Biochemist: What is the target, and where is its site?

Structural biologist: It is a WapI family immunity protein from Cyanophyceae, possibly just one domain. The site is mostly loops, with exposed nonpolar side chains among acidic ones. Structures and binding effects here are all model predictions, so experiments might tell a different story.

Biochemist: The target's sequence is: MQFTVKGNQEKVIIRIQGINNLIADDYWDRNWISSEIEIILPGYHANFLGDIRTEEIFIFLEQLKEISQTLSGIAELNTMEGLINLKAEINNLGHIQWTGKTTYPIGNGNTLTFNFSNDQSFLSNLITELQMITKHFSIIGNL

Our first template, a 68-residue minibinder, is: QRPIVRVVVLELRFENAIVRARLSFDADGQAQRLRFRPLRFDGTRAEFRRLRQQARPRVNARLYELNN

In silico complex, binder last:
Amino acid sequence: MQFTVKGNQEKVIIRIQGINNLIADDYWDRNWISSEIEIILPGYHANFLGDIRTEEIFIFLEQLKEISQTLSGIAELNTMEGLINLKAEINNLGHIQWTGKTTYPIGNGNTLTFNFSNDQSFLSNLITELQMITKHFSIIGNL
Amino acid sequence: QRPIVRVVVLELRFENAIVRARLSFDADGQAQRLRFRPLRFDGTRAEFRRLRQQARPRVNARLYELNN
């Protein structure tokens, strides 16, 4: 399973490798997936492994659904460890400005920042990909 | 990814919260995990995610000293 954010010459690909910790049963430790991140930009290519929370993907999905309907606001993938952040800002014409940042290794490693544009026509496929991921990798644990 | 050989646990004090940060390092001193949870927090998950965004830079600024 994977999701892709793309522009004219840009691709951000997040490939799900599997559940990180099957033994944990609480909200804070259980909801981690191992992922491969690939970023393809004019003049740059990054590829690395890291962990993302299923909660973070779900929030990103819900925000994308909201901005797709309203044509206003922001959707953000915001990761606890700072591995990758993606932000979509949509205007009332359906144009989307994407900004992104990665830090690898996490903490104080190298940072790659990037931006590109697309539009609302790209959101349907992205939302479908994220819906499939969140259906398969549900959020687990009591609160 | 790389094996964890050292774990450091911090309690981060904020005005109205205590956040536990659990830091995991490999043999080369690179952080492999930087994980946060509330120990004392009277708020929503969304409010905790905002607080967490303040917590991570404070931990990141100290990574070299915490790995010794």

How do they meet?

Structural biologist: The binder's third strand and its helix cover the target's W28, M80 and E81, with arginines reaching for nearby acids. Each mutant is compared with the template, the best design so far.

Biochemist: Take L34W, R56E and L63F. In the template, L34 hydrogen-bonds through its backbone to target E81 and rests on I106, R56 bonds to the target's T79 and M80 backbone, and L63 lies against its G107 and N108.

Structural biologist: The predicted loss is large. Tryptophan keeps the backbone bond, but the glutamate only grazes target M80 and phenylalanine finds no steady partner. An acid probably suits the neighborhood of target E81 poorly.

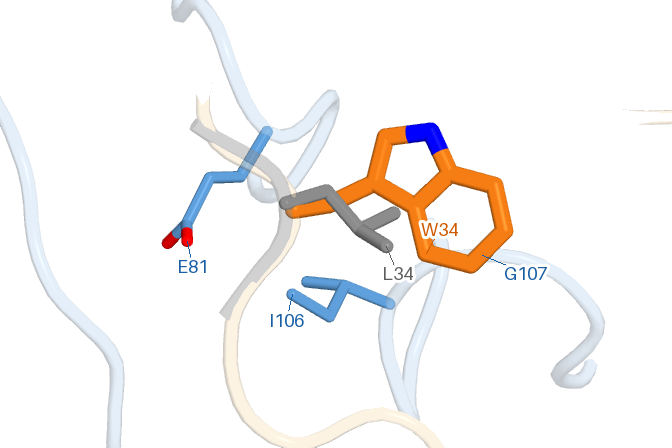
L34W near target E81, I106 and G107, with the old side chain gray, the new one orange and target residues blue. Only one of the repeated predictions is pictured each time, with dashes for its possible hydrogen bonds; the description keeps to bonds found in a majority of the models.

Biochemist: What about Q32F, L34I and L63S? The binder's Q32 only brushes target E81 and I106, while L34 and L63 sit as before.

Structural biologist: The prediction is essentially unchanged. Isoleucine keeps leucine's contacts, and the other two hardly reach the target, suggesting that L63's packing matters little.

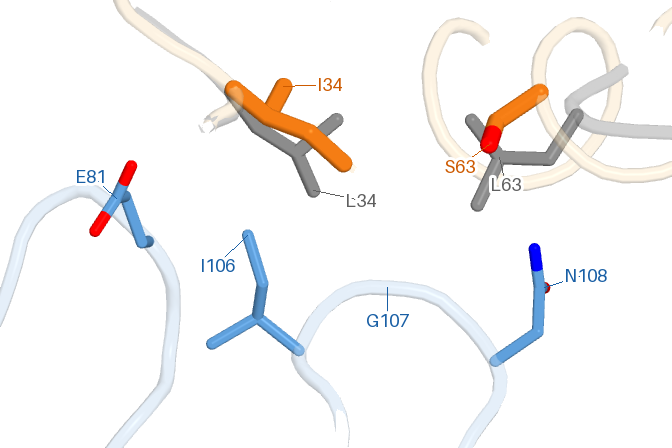
L34I and L63S with target E81, I106, G107 and N108.

Biochemist: Suppose we combine L34K, R35G, F36I and R56Q. Binder R35 lies on target W32 and pairs with its D51 and E81, while binder F36 covers target M80.

Structural biologist: That brings a large predicted loss, with no reliable placement of the binder. Stripping salt bridges and an aromatic contact together may be too much, and glycine also tends to weaken strands.

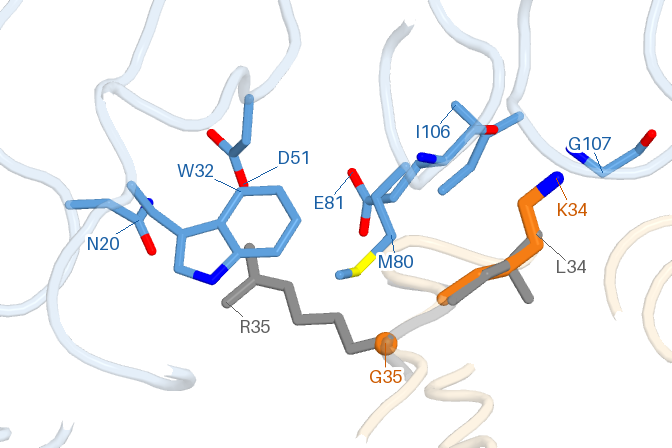
R35G and L34K, overlaid on the template's pose, near target W32, D51, E81 and I106.

Biochemist: And R37Q, R52Q, Q53D and R56K? Binder R37 pairs with target D26 and lies on W28. Binder R52 pairs with target E56 and touches N78 and M80, while Q53 skims that same N78.

Structural biologist: A plain loss is predicted. The glutamines keep the packing but not the salt bridges, which probably outweighs the aspartate's new hydrogen bond to target N78. Lysine retains only part of R56's backbone bonding.

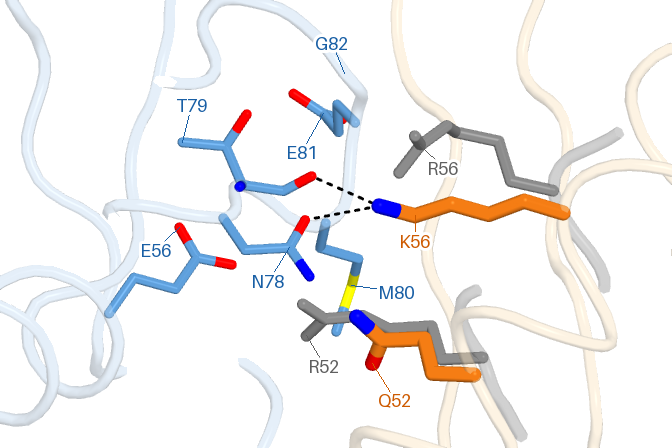
R56K and R52Q with target E56, N78, T79, M80 and E81.

Biochemist: How do A31L, R35K and R45M fare? Binder A31 scarcely reaches target P105 and I106, and R45 leans on the target's Y27 and L143.

Structural biologist: They give a large predicted loss. Leucine reaches target I106 and methionine adds target W28, but lysine no longer pairs with target E81, and binder L34's backbone bond to it goes too. Losing that anchor may be the cause.

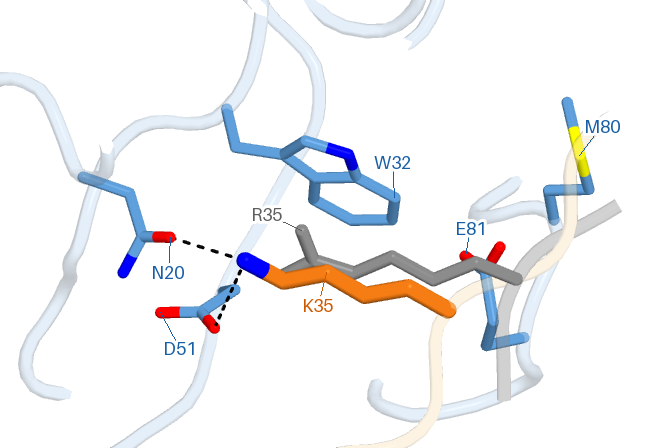
R35K among target N20, W32, D51 and E81.

Biochemist: Consider F36S, R37D, R49F and R56A. Binder R49 forms a salt bridge with target E55 and touches I59; the others cover the target's W28 and M80 region.

Structural biologist: The model predicts a large loss and cannot settle on a pose. Three arginines and the ring over target M80 disappear, and the new aspartate would likely repel target D26.

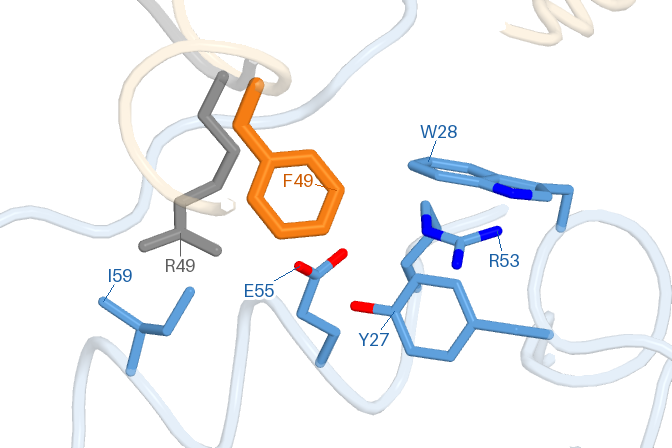
R49F, superimposed on the template's pose, near target W28, E55 and I59.

Biochemist: What of R33S, R35Y, R37L and F48L? Binder R33 hydrogen-bonds to target N20, and F48 joins R37 against target W28.

Structural biologist: Again the predicted loss is large, and no trustworthy pose emerges. The strand gives up positive charges facing an acidic surface, which plausibly explains it, though no edit can be singled out.

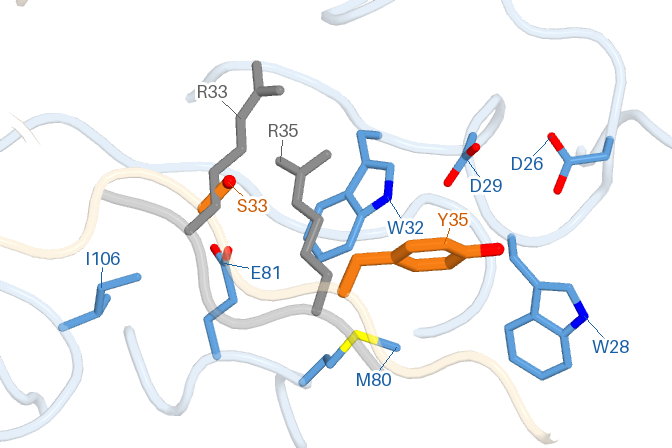
R35Y and R33S, laid onto the template's pose, near target D26, D29, W32 and E81.

Biochemist: Now F36W, R45L and R56K, whose original residues meet the target at M80, at Y27 and L143, and along the T79 to E81 stretch, respectively.

Structural biologist: Together they cause a large predicted loss. Tryptophan still covers target M80 and leucine shifts to target W28, but lysine makes no backbone bonds, and binder R52 loses its salt bridge. The bigger ring may crowd these neighbors.

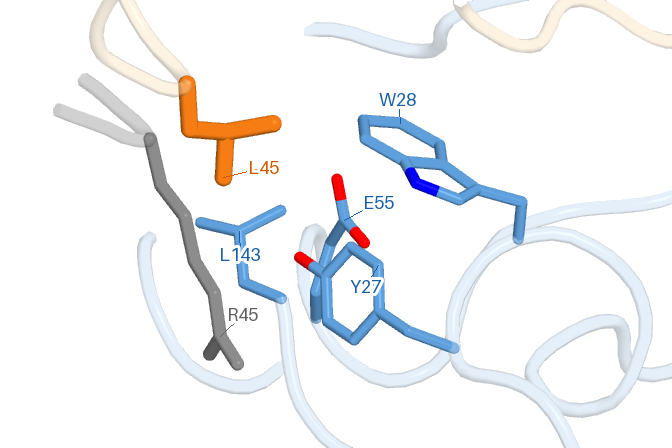
R45L with target Y27, W28 and L143.

Biochemist: How about Q1W, R37Q and R49Y? Binder Q1 hardly touches target L49, while the arginines pair with target D26 and E55.

Structural biologist: Predicted binding suffers a large loss. Tryptophan meets target D51, and glutamine hydrogen-bonds to target D26. Tyrosine settles among the target's W28, E56, N78 and M80, perhaps displacing binder R52, whose salt bridge vanishes.

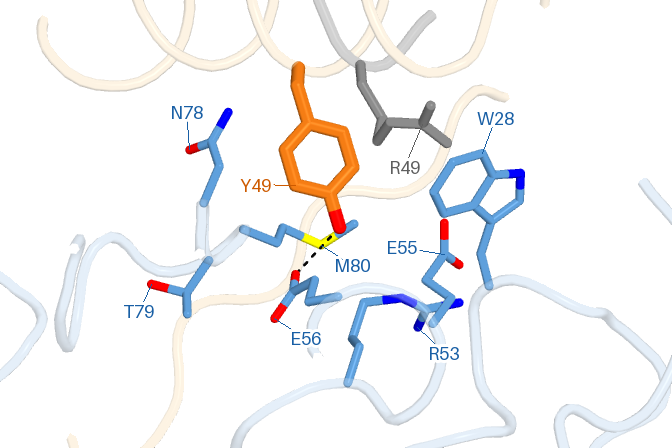
R49Y amid target W28, E56, N78 and M80.

Biochemist: What does A31L do alone, given alanine's faint contact with target P105 and I106?

Structural biologist: It gives a predicted gain and becomes the template. Leucine packs against target I106, probably burying nonpolar surface that alanine cannot reach, even though binder L34 and R56 give up some contacts. The earlier loss with A31L therefore likely arose from its companion edits.

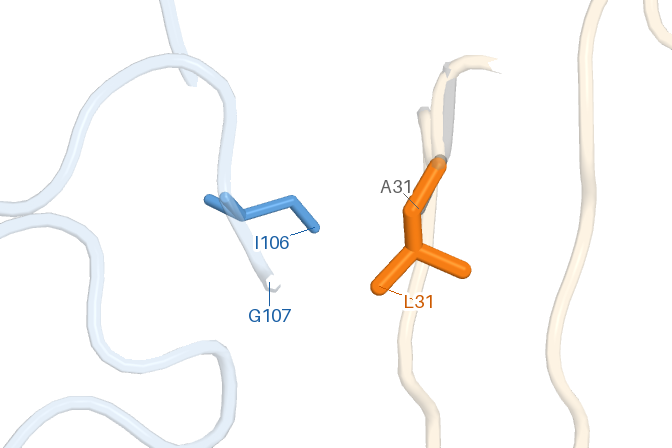
A31L beside target I106 and G107.

Biochemist: On that template, take R45P, R49Q and L63I. The arginines touch target Y27 and L143, and E55 and I59, respectively; L63 now just skims target G107 and N108.

Structural biologist: A gain is predicted, and all three carry forward. Proline keeps target L143, glutamine moves to target N78, and isoleucine stays marginal. Binder A46 now reaches target I59, and L31 adds target G107. Shorter side chains may let the helix seat better, despite lost salt bridges from positions 35 and 49.

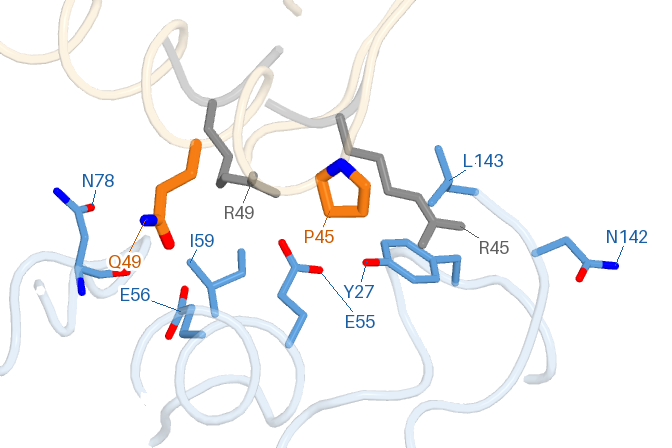
R45P and R49Q with target Y27, E55, I59, N78 and L143.

Biochemist: And L34F by itself? The leucine now both rests on target E81 and bonds to it through the backbone.

Structural biologist: The result is a large predicted loss. Phenylalanine keeps those contacts, but binder L31 comes off target G107. The ring may be too bulky, as tryptophan may be, though the contacts hardly explain so big an effect.

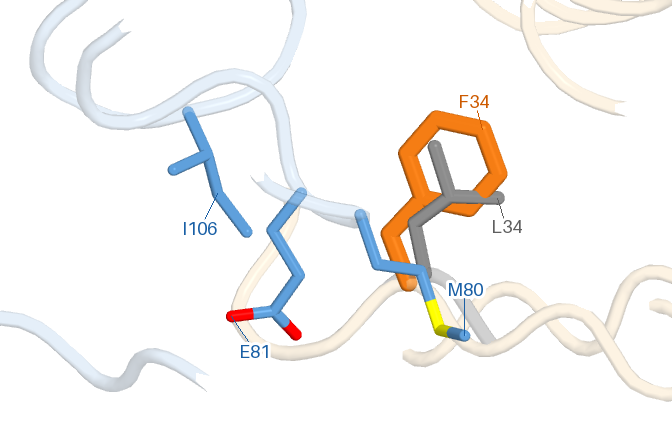
L34F with target M80, E81 and I106.

Biochemist: What happens with F36Y, at the ring covering target M80?

Structural biologist: Predicted binding holds level, and the template stays. Tyrosine covers the same methionine while nearby hydrogen bonds reshuffle, so the hydroxyl seems tolerated without adding anything.

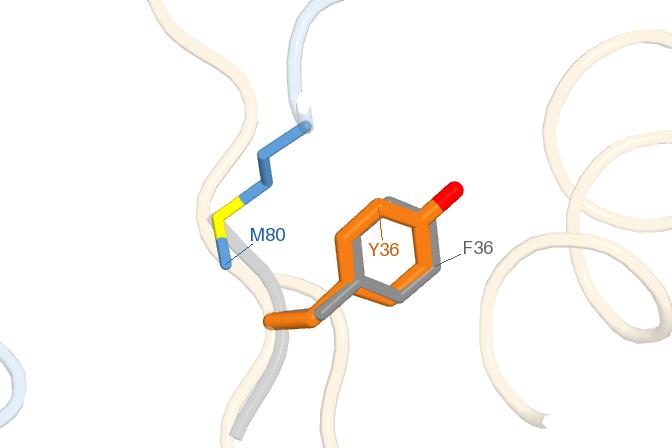
F36Y against target M80.

Biochemist: And the same swap, F48Y, at the ring on target W28?

Structural biologist: Here there is a predicted loss. Tyrosine still meets that tryptophan, but binder A46 leaves target I59. Accommodating the hydroxyl may nudge the helix.

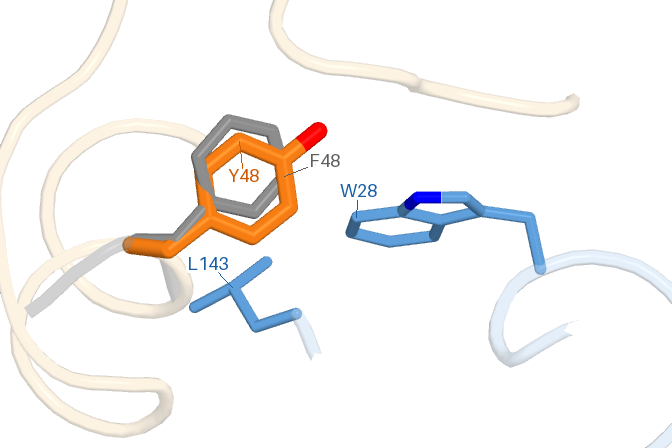
F48Y near target W28 and L143.

Biochemist: Take Q30R, L34I, A46G and F48Y. Binder Q30 lies on target P105 and bonds to the I106 backbone; A46 touches target I59, L34 target E81, and F48 target W28.

Structural biologist: The combination yields a large predicted loss. Arginine drops the hydrogen bond, glycine barely reaches target I59, and isoleucine takes up target I106 while binder L31 loses its packing. These changes probably compound the cost of F48Y.

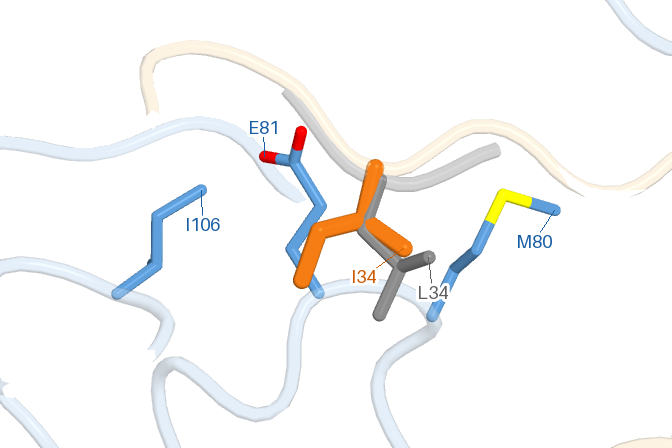
L34I beside target M80, E81 and I106.

Biochemist: What about L10Q, V19I, A46L and N67Q? Binder L10 and V19 have no steady target contact, A46 touches target I59, and N67 grazes target N108.

Structural biologist: This mutant shows a predicted gain and replaces the template. The longer Q67 hydrogen-bonds to target N108, and binder Q49 bonds to the target's N78 backbone. Leucine only brushes target I59 and Q63, and positions 10 and 19 stay out of contact. The new bonds may help, but no edit is isolated.

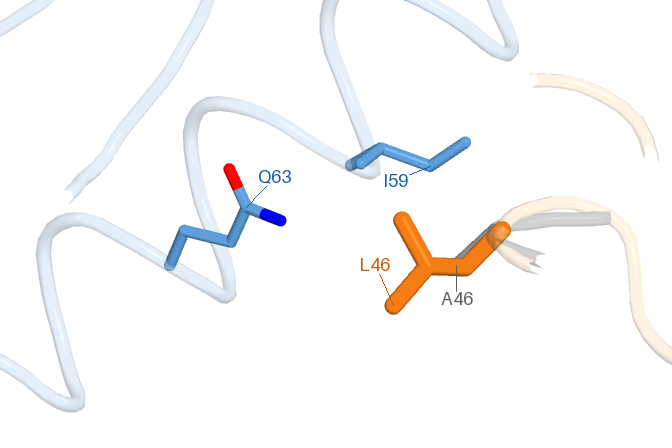
A46L near target I59 and Q63.

Biochemist: Which design comes out best overall?

Structural biologist: That one, with a large predicted gain over the start and a confidently modelled interface. It carries L10Q, V19I, A31L, R45P, A46L, R49Q, L63I and N67Q: QRPIVRVVVQELRFENAIIRARLSFDADGQLQRLRFRPLRFDGTPLEFQRLRQQARPRVNARIYELQN

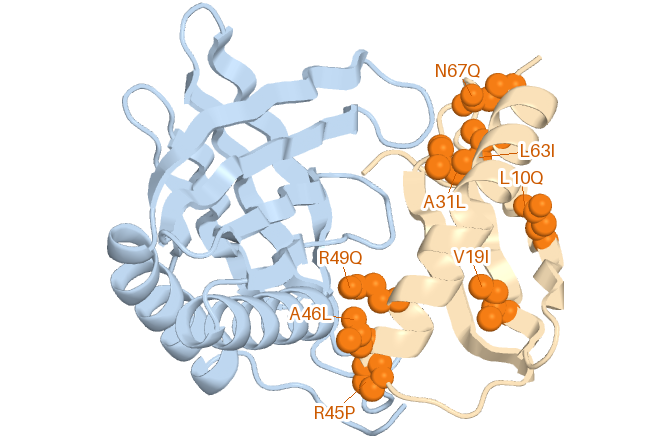
The final complex, with the target pale blue, the binder pale orange and side chains differing from the start as orange spheres.

Biochemist: So what does this target want from a binder?

Structural biologist: The predictions favor nonpolar cover for its exposed patches: binder leucine 31 on target I106, phenylalanine or tyrosine 36 on target M80, and phenylalanine 48 on target W28. Position 34, whose backbone bonds to target E81, suits a moderate aliphatic side chain such as leucine.

They also favor arginines at binder positions 35 and 37 for target D26 and D29, at 52 for target E56, and at 56 for the target's backbone at M80 and E81. Every mutant replacing one shows a predicted loss, though always alongside other edits. Proline 45 fits by target L143, and glutamines at 30, 49, 53 and 67 supply hydrogen bonds.

They disfavor aromatic rings at binder position 34, tyrosine at 48, and mutants that shed the central arginines or put acids in their place.